The target is an acyl-CoA thioesterase from Ideonella. Its site for a 66-residue minibinder consists of an exposed strand and the neighbouring helical surface and loops.

Target sequence: MVPSLTPPSNQPLFEARRQVRFGDCDPAGIVYYPRYMDLINSVIEDWWAQAGLSWHAELPRRGLFTPLSHLETQFLRPSRMGDTLTATLWVESLQRSSIRLQLLLSAPGPHQERLVARVRQVCVDRDTQAPCAWPRDVRAQLSTWLPGAQPAG

Starting binder: MESIEELVALVSKGRRKFRVKLGDVDIRIERDGNSLTVSVDFTNPRSYRAAFFLIDKLLRFLRLFD

Backbone model:
Amino acid sequence: MVPSLTPPSNQPLFEARRQVRFGDCDPAGIVYYPRYMDLINSVIEDWWAQAGLSWHAELPRRGLFTPLSHLETQFLRPSRMGDTLTATLWVESLQRSSIRLQLLLSAPGPHQERLVARVRQVCVDRDTQAPCAWPRDVRAQLSTWLPGAQPAG
Amino acid sequence: MESIEELVALVSKGRRKFRVKLGDVDIRIERDGNSLTVSVDFTNPRSYRAAFFLIDKLLRFLRLFD
Repeated sequence: MVPSLTPPSNQPLFEARRQVRFGDCDPAGIVYYPRYMDLINSVIEDWWAQAGLSWHAELPRRGLFTPLSHLETQFLRPSRMGDTLTATLWVESLQRSSIRLQLLLSAPGPHQERLVARVRQVCVDRDTQAPCAWPRDVRAQLSTWLPGAQPAG
Repeated sequence: MESIEELVALVSKGRRKFRVKLGDVDIRIERDGNSLTVSVDFTNPRSYRAAFFLIDKLLRFLRLFD
């Protein structure tokens, strides 16, 4: 039995909607896995923009980019042409030079989980091509997406 | 230097594990009943394009068995 997954209730969540279209699906009408990857990437990109740190403006202006270092995807149920999917994304943790995000892709109704993703992105300086600490202003913006009551570490 | 490693033969239903390590990319795929998990670690940010290409190929192949 697939466990029920619930977004946390004690931190900000980012929500986006995506429609499953004809071109997203294999001949059986089920969403191709590579299309899920495109969908996940677009939700992450939209979240970065909502956080004020878009991939096309704010991060490049600071000489930064955030490549993936880890991607874990668990496929629970297939999605079909015509489905309306809700993507819910939240920050799992924020480290000195990296961030971990979780994403739940769901459809309406009980036991609606389609996919869970865990992503790690690394803060990389474009000039040195090496990991670097988040600049203070960037870290402050990202921190607004963490739980309000964070335990002492 | 690491080479393309074994692709464990696909089997019918049941638990199956696959691991592919290609240089800076470590791909792990596990099917457990109806649940499919794909995990990728990158030690070099420039390597993720190769990883996604390979994952696409592997997943298209695996889908033919689902």

At the start, the binder's third strand pairs backbone to backbone with target S69, L71, T73 and F75. From the binder's second helix, F52 rests on target L68 and L71, L59 meets target Y33, and R63 forms a salt bridge with target D26.

All structures and effects here are model predictions, untested by experiment. Each variant mutates the working design, the best binder so far, and its mutations are kept only if it takes that design's place.

## Variant 1

What does K21R+S35E+Y48F do, changing two strands and the second helix?

Result: The modelled interaction gets stronger, and this becomes the working design. Y48 had no stable contact, whereas F48 nestles among target N41, I44, W55, L68 and Q121 as the binder shifts. Losing the hydroxyl plausibly lets the ring enter this largely nonpolar pocket. R21 has no steady partner, but E35 adds contact with target L76, so the credit may be shared.

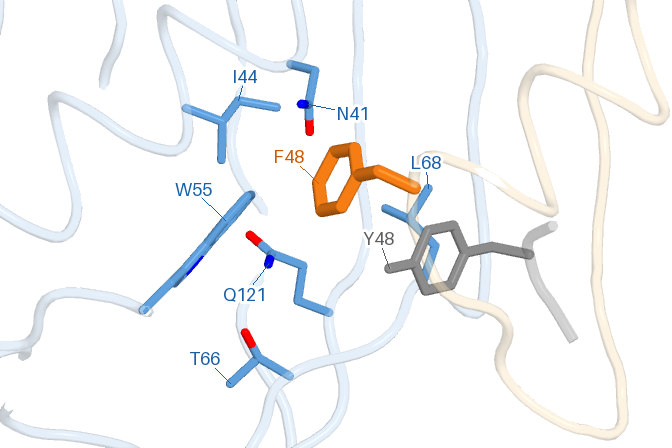
Y48F near target I44, W55 and L68, with the old binder overlaid on the new pose, the old side chain gray, the new orange and target residues blue. Only one of the repeated predictions is pictured each time, with dashes for its possible hydrogen bonds; the text goes by what most predictions agree on, which may be fewer bonds.

## Variant 2

How does the second helix respond to F52M+L59A?

Result: The pair is expected to hurt badly. F52 lay against target M37, N41 and L71, while methionine keeps only M37. A59 gives up target Y33 and merely grazes P34, and the binder moves. Lost nonpolar packing is the likely cost.

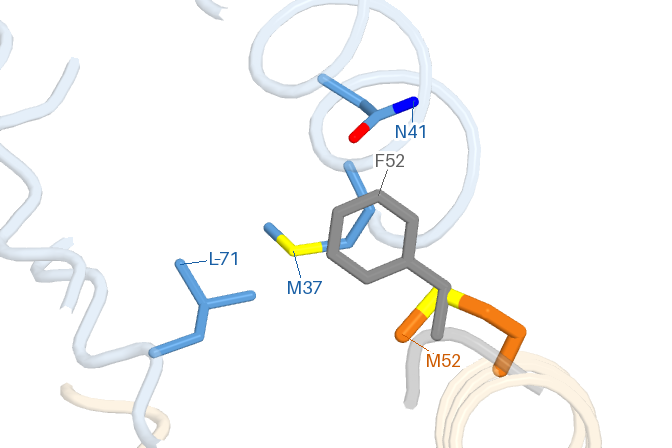
F52M beside target M37, N41 and L71.

## Variant 3

What if position 59 grows instead, in E2K+F52M+L59Y?

Result: The modelled interaction gets much weaker. The binder cannot be placed reliably, so there are no new contacts to read. Sharing F52M with the previous variant casts suspicion on that mutation without isolating it.

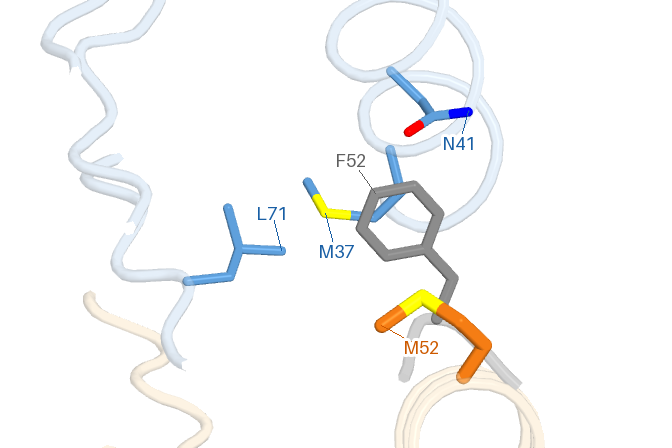
F52M with target M37, N41 and L71.

## Variant 4

What follows from R46E+F48L, where a loop leads into the second helix?

Result: A large loss of binding is predicted. R46 made a backbone hydrogen bond with target L68, and F48 filled its pocket; now no dependable pose emerges. Leucine may underfill the pocket, though the charge reversal could also matter.

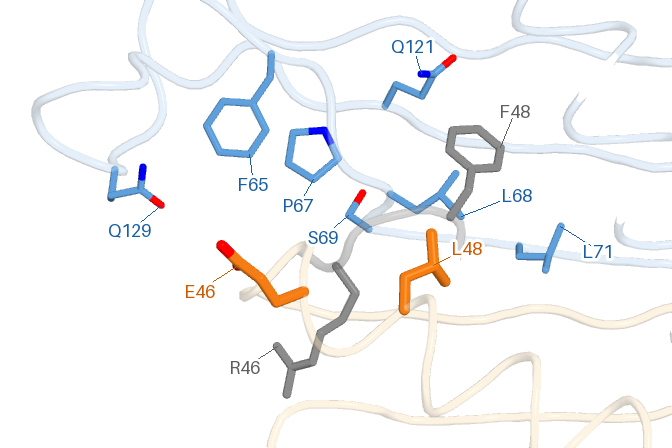
R46E+F48L overlaid on the earlier pose, near target P67, L68 and Q121.

## Variant 5

Does V40L+D66Q, in the pairing strand and at the chain's end, make a difference?

Result: It is expected to help, and both mutations join the working design. L40 keeps valine's backbone bond with target L71, and position 66 still has no lasting contact. Elsewhere, binder I55, D56 and L59 gain target M37, P34 and F75 respectively, while binder I4 and L7 lose their contacts. The second helix may sit better, but the mutated residues' own contacts do not explain the gain.

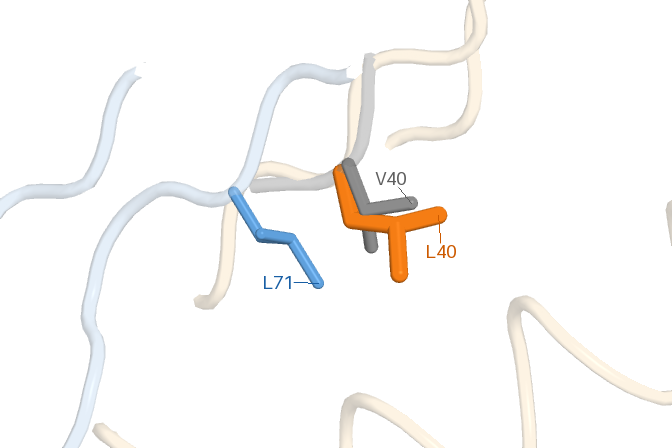
V40L opposite target L71.

## Variant 6

How does K13R+F48E+R63N fare?

Result: The modelled interaction gets weaker. E48 contacts target P67 and L68 but abandons I44, W55 and Q121, consistent with the cost of burying a charge. N63 trades the salt bridge with target D26 for a hydrogen bond to the Y33 backbone. R13 has no regular partner.

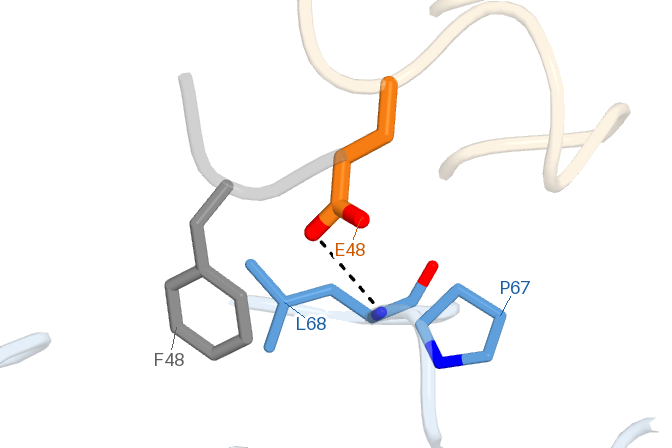
F48E by target P67 and L68, with the old binder overlaid on the new pose.

## Variant 7

What about L36I+P45K, in the pairing strand and the loop after it?

Result: These mutations are expected to hurt. I36 keeps the backbone bond with target F75 but loses leucine's packing against it, perhaps because it branches closer to the backbone. K45 retains proline's contacts with target P67 and V122 and adds L68, S69 and V124. That extra reach may not repay the loss of proline's rigidity.

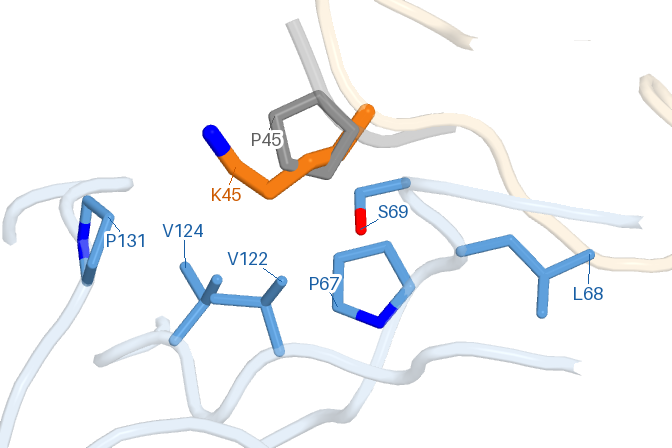
P45K among target P67, L68, S69, V122 and V124.

## Variant 8

What happens with an added acid and two bulkier helix residues, S39D+F48W+A51R?

Result: Predicted binding falls sharply. The binder shifts, and W48 lies on target F65 and P67, suggesting that tryptophan is too large for the pocket. D39 gains a hydrogen bond to target H70 but puts its negative charge near that of E72. R51 only brushes the target.

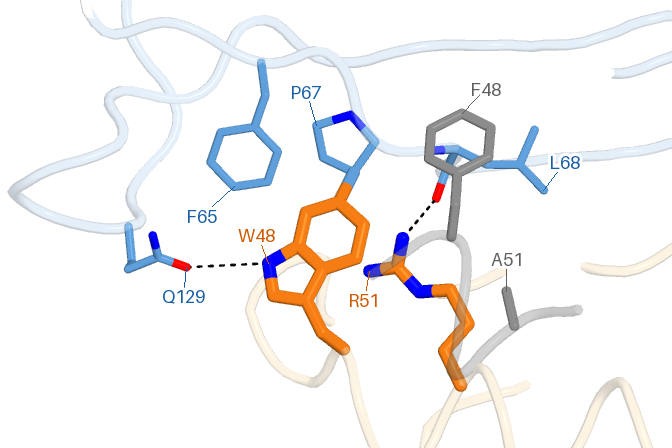
F48W+A51R near target F65, P67 and L68, with the old binder overlaid on the new pose.

## Variant 9

How does the pairing strand take E35D+F42N?

Result: The modelled interaction becomes far weaker. Previously E35 touched target L76, and F42 both packed against and paired with target S69. The variant has no trustworthy pose, so contacts cannot explain the loss. Asparagine's lower preference for strands is one possibility.

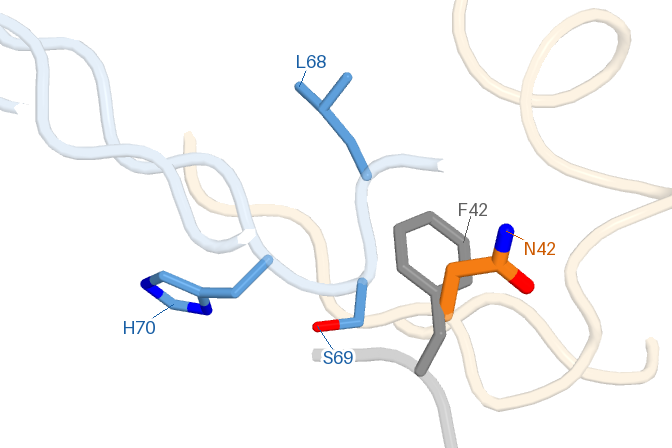
F42N alongside target L68, S69 and H70.

## Variant 10

What should we expect from T37S+F48W+R63F?

Result: This set is expected to hurt greatly, and its placement is uncertain. It alters T37, which touched target E72 and Q74, and removes the charge that paired with target D26. Tryptophan may again fit poorly at binder position 48, though its share is unknown.

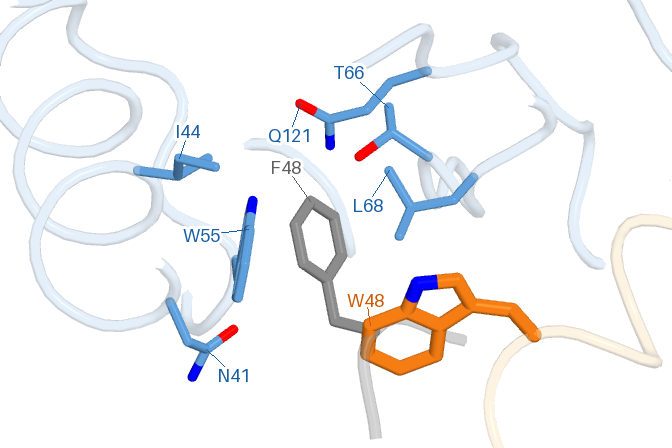
F48W overlaid on the earlier pose, amid target I44, W55, L68 and Q121.

## Variant 11

Where does A51G+R63N, both in the second helix, take the design?

Result: The modelled interaction weakens greatly. G51 loses alanine's light touch on target L68 and L71, and N63 again exchanges target D26 for Y33. The binder shifts, with F48 losing target I44 and R46 its backbone bond to target L68. Flexible glycine may loosen the helix.

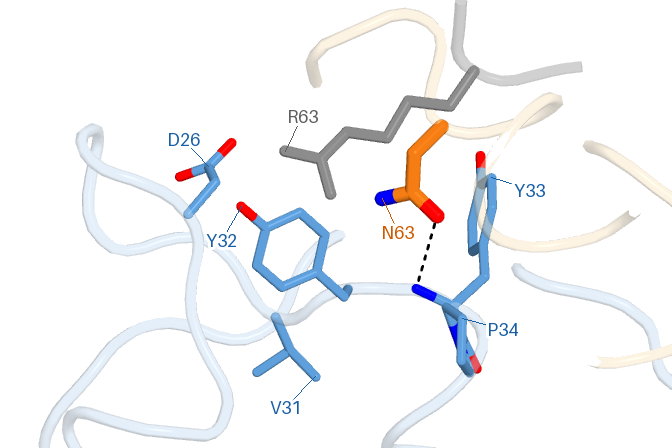
R63N near target D26, Y32 and Y33.

## Variant 12

What comes of L36F+F52H+L59I?

Result: Much weaker binding is predicted. F36 preserves the contacts with target F75, but I59 loses its own. H52 holds only target M37, giving up I40, N41 and L71. A smaller, more polar ring probably suits this mostly hydrophobic patch poorly.

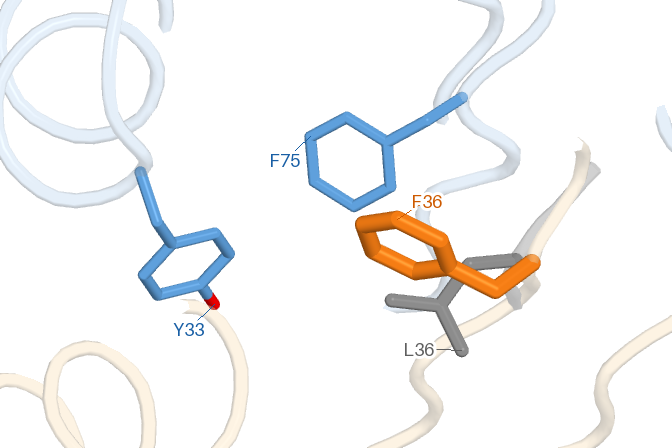
L36F beside target Y33 and F75.

## Variant 13

How do larger side chains in the strand and loop, L40F+P45R, perform?

Result: They are expected to hurt. F40 adds a backbone hydrogen bond to target H70 and R45 adds contact with target P131, while binder D56 loses target P34. These contacts give no clear explanation, although both variants replacing P45 do worse.

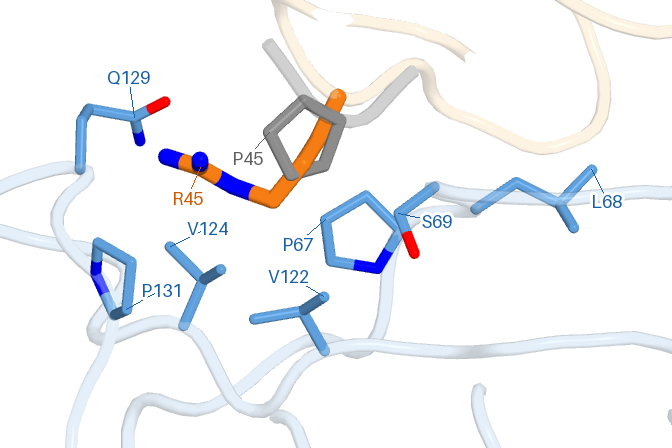
P45R near target P67, V122 and P131.

## Variant 14

What is the effect of E35D+L59F?

Result: The modelled interaction is essentially unchanged, so the working design stays. D35 still touches target L76. F59 adds target Y32 and P34 to Y33 and F75, while binder I55 loses target L71. Since E35D appears tolerated here, F42N becomes the likelier cause of the loss in variant 9.

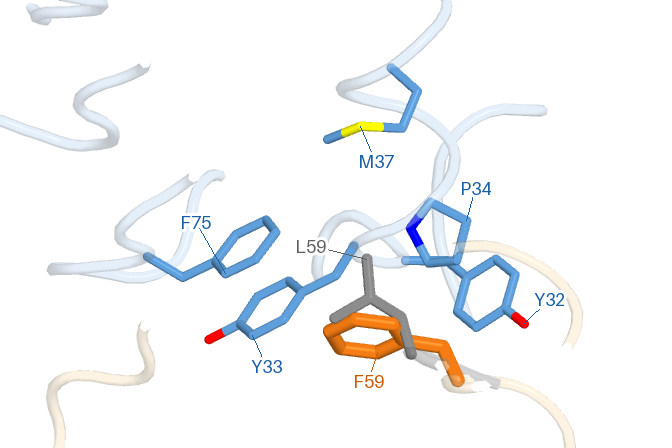
L59F against target Y32, Y33, P34 and F75.

## Variant 15

What if tyrosine returns, in L40M+F48Y?

Result: The modelled interaction gets far weaker. M40 gains packing on target Y33 and L71, but Y48 loses phenylalanine's pocket contacts, and binder R46 loses its backbone bond with target L68. This mirrors variant 1 and supports the inference that the pocket disfavors the hydroxyl.

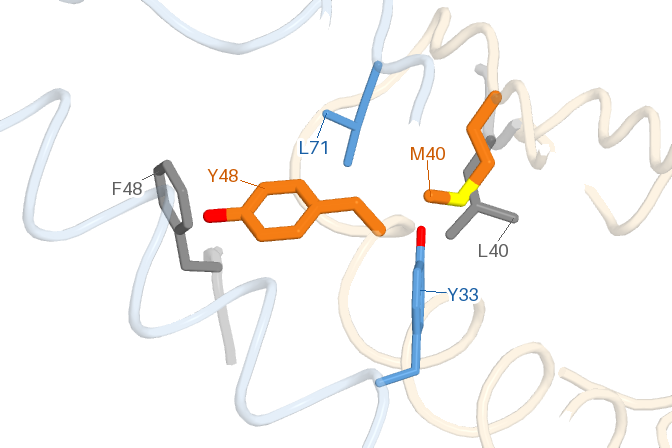
L40M+F48Y with target Y33 and L71, the old binder overlaid on the new pose.

## Variant 16

What do two charge reversals on the second helix, D56R+R63E, bring?

Result: They are expected to help greatly, and both enter the working design. D56 touched only target P34; R56 also lies along M37 and forms a salt bridge with D38. E63 gives up the bridge to target D26, keeps Y32, and packs against Y33 while hydrogen bonding to its backbone. N63 made similar contacts in losing variants, which points toward R56 as the main contributor, although neither mutation is tried alone.

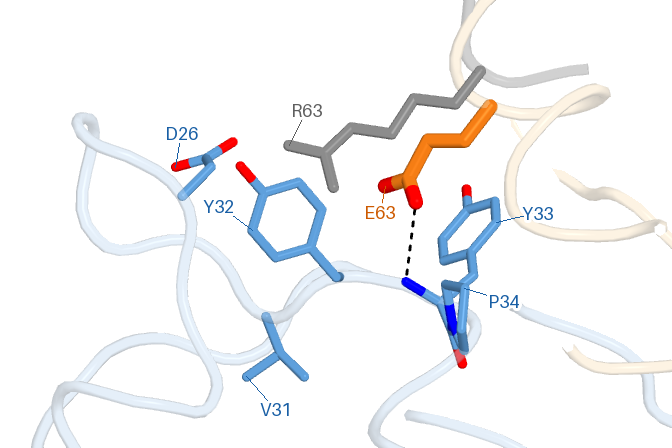
R63E near target D26, Y32 and Y33.

## Variant 17

How does E30R+F42I+F52R compare?

Result: Predicted binding drops steeply. R52 forms a salt bridge with target D38 but forfeits the ring's packing on M37, I40, N41, L68 and L71, apparently a poor trade. I42 keeps its backbone bond to target S69 but loses the packing there, and R30 makes no persistent contact.

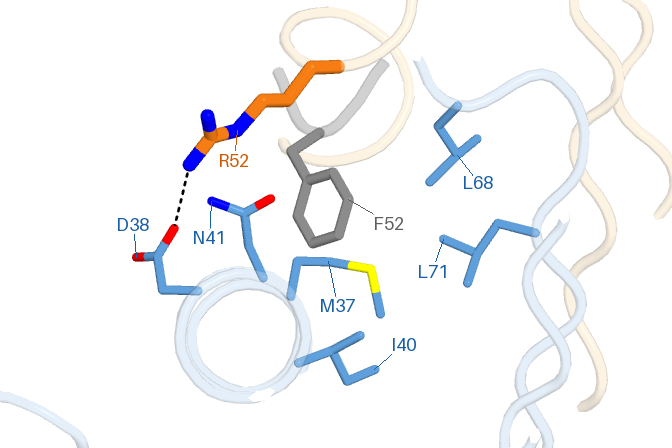
F52R among target M37, D38, I40, N41, L68 and L71.

## What the target wants

The best design overall is variant 16, predicted to bind far more strongly than the start. It carries K21R+S35E+V40L+Y48F+D56R+R63E+D66Q.

Final binder: MESIEELVALVSKGRRKFRVRLGDVDIRIERDGNELTVSLDFTNPRSFRAAFFLIRKLLRFLELFQ

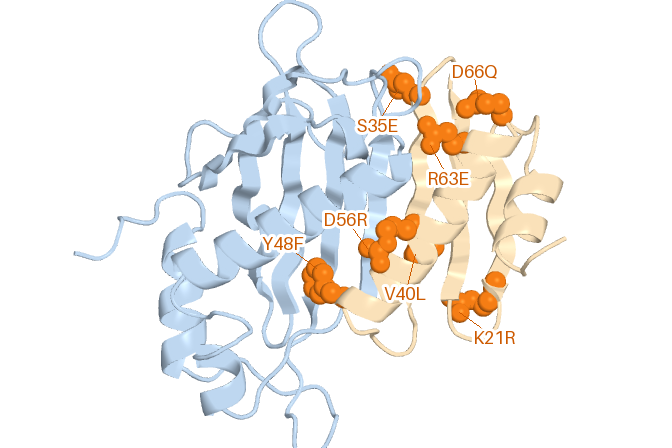
The final complex, with the target pale blue, the binder pale orange and side chains that differ from the start as orange spheres.

The predictions favor a binder strand whose positions 36, 38, 40 and 42 pair with target F75, T73, L71 and S69, extended by a backbone bond from position 46 to target L68. Keeping F42 and the loop's P45 appears preferable.

On the second helix, they favor phenylalanine at 48, in the pocket of target I44, W55, L68 and Q121, and at 52, against target M37, I40, N41, L68 and L71. Position 59 suits leucine or phenylalanine near target Y33 and F75. Arginine at 56, reaching target D38, is favored together with glutamate at 63, by the target's Y33 backbone.

Because the mutations come in groups, the cautions are inferences: avoid smaller, larger or more polar replacements for F48, loss of the phenyl ring at 52, glycine at 51, and an acid at 39 beside target E72. The predictions favor a salt bridge added alongside the aromatic packing over one that replaces it.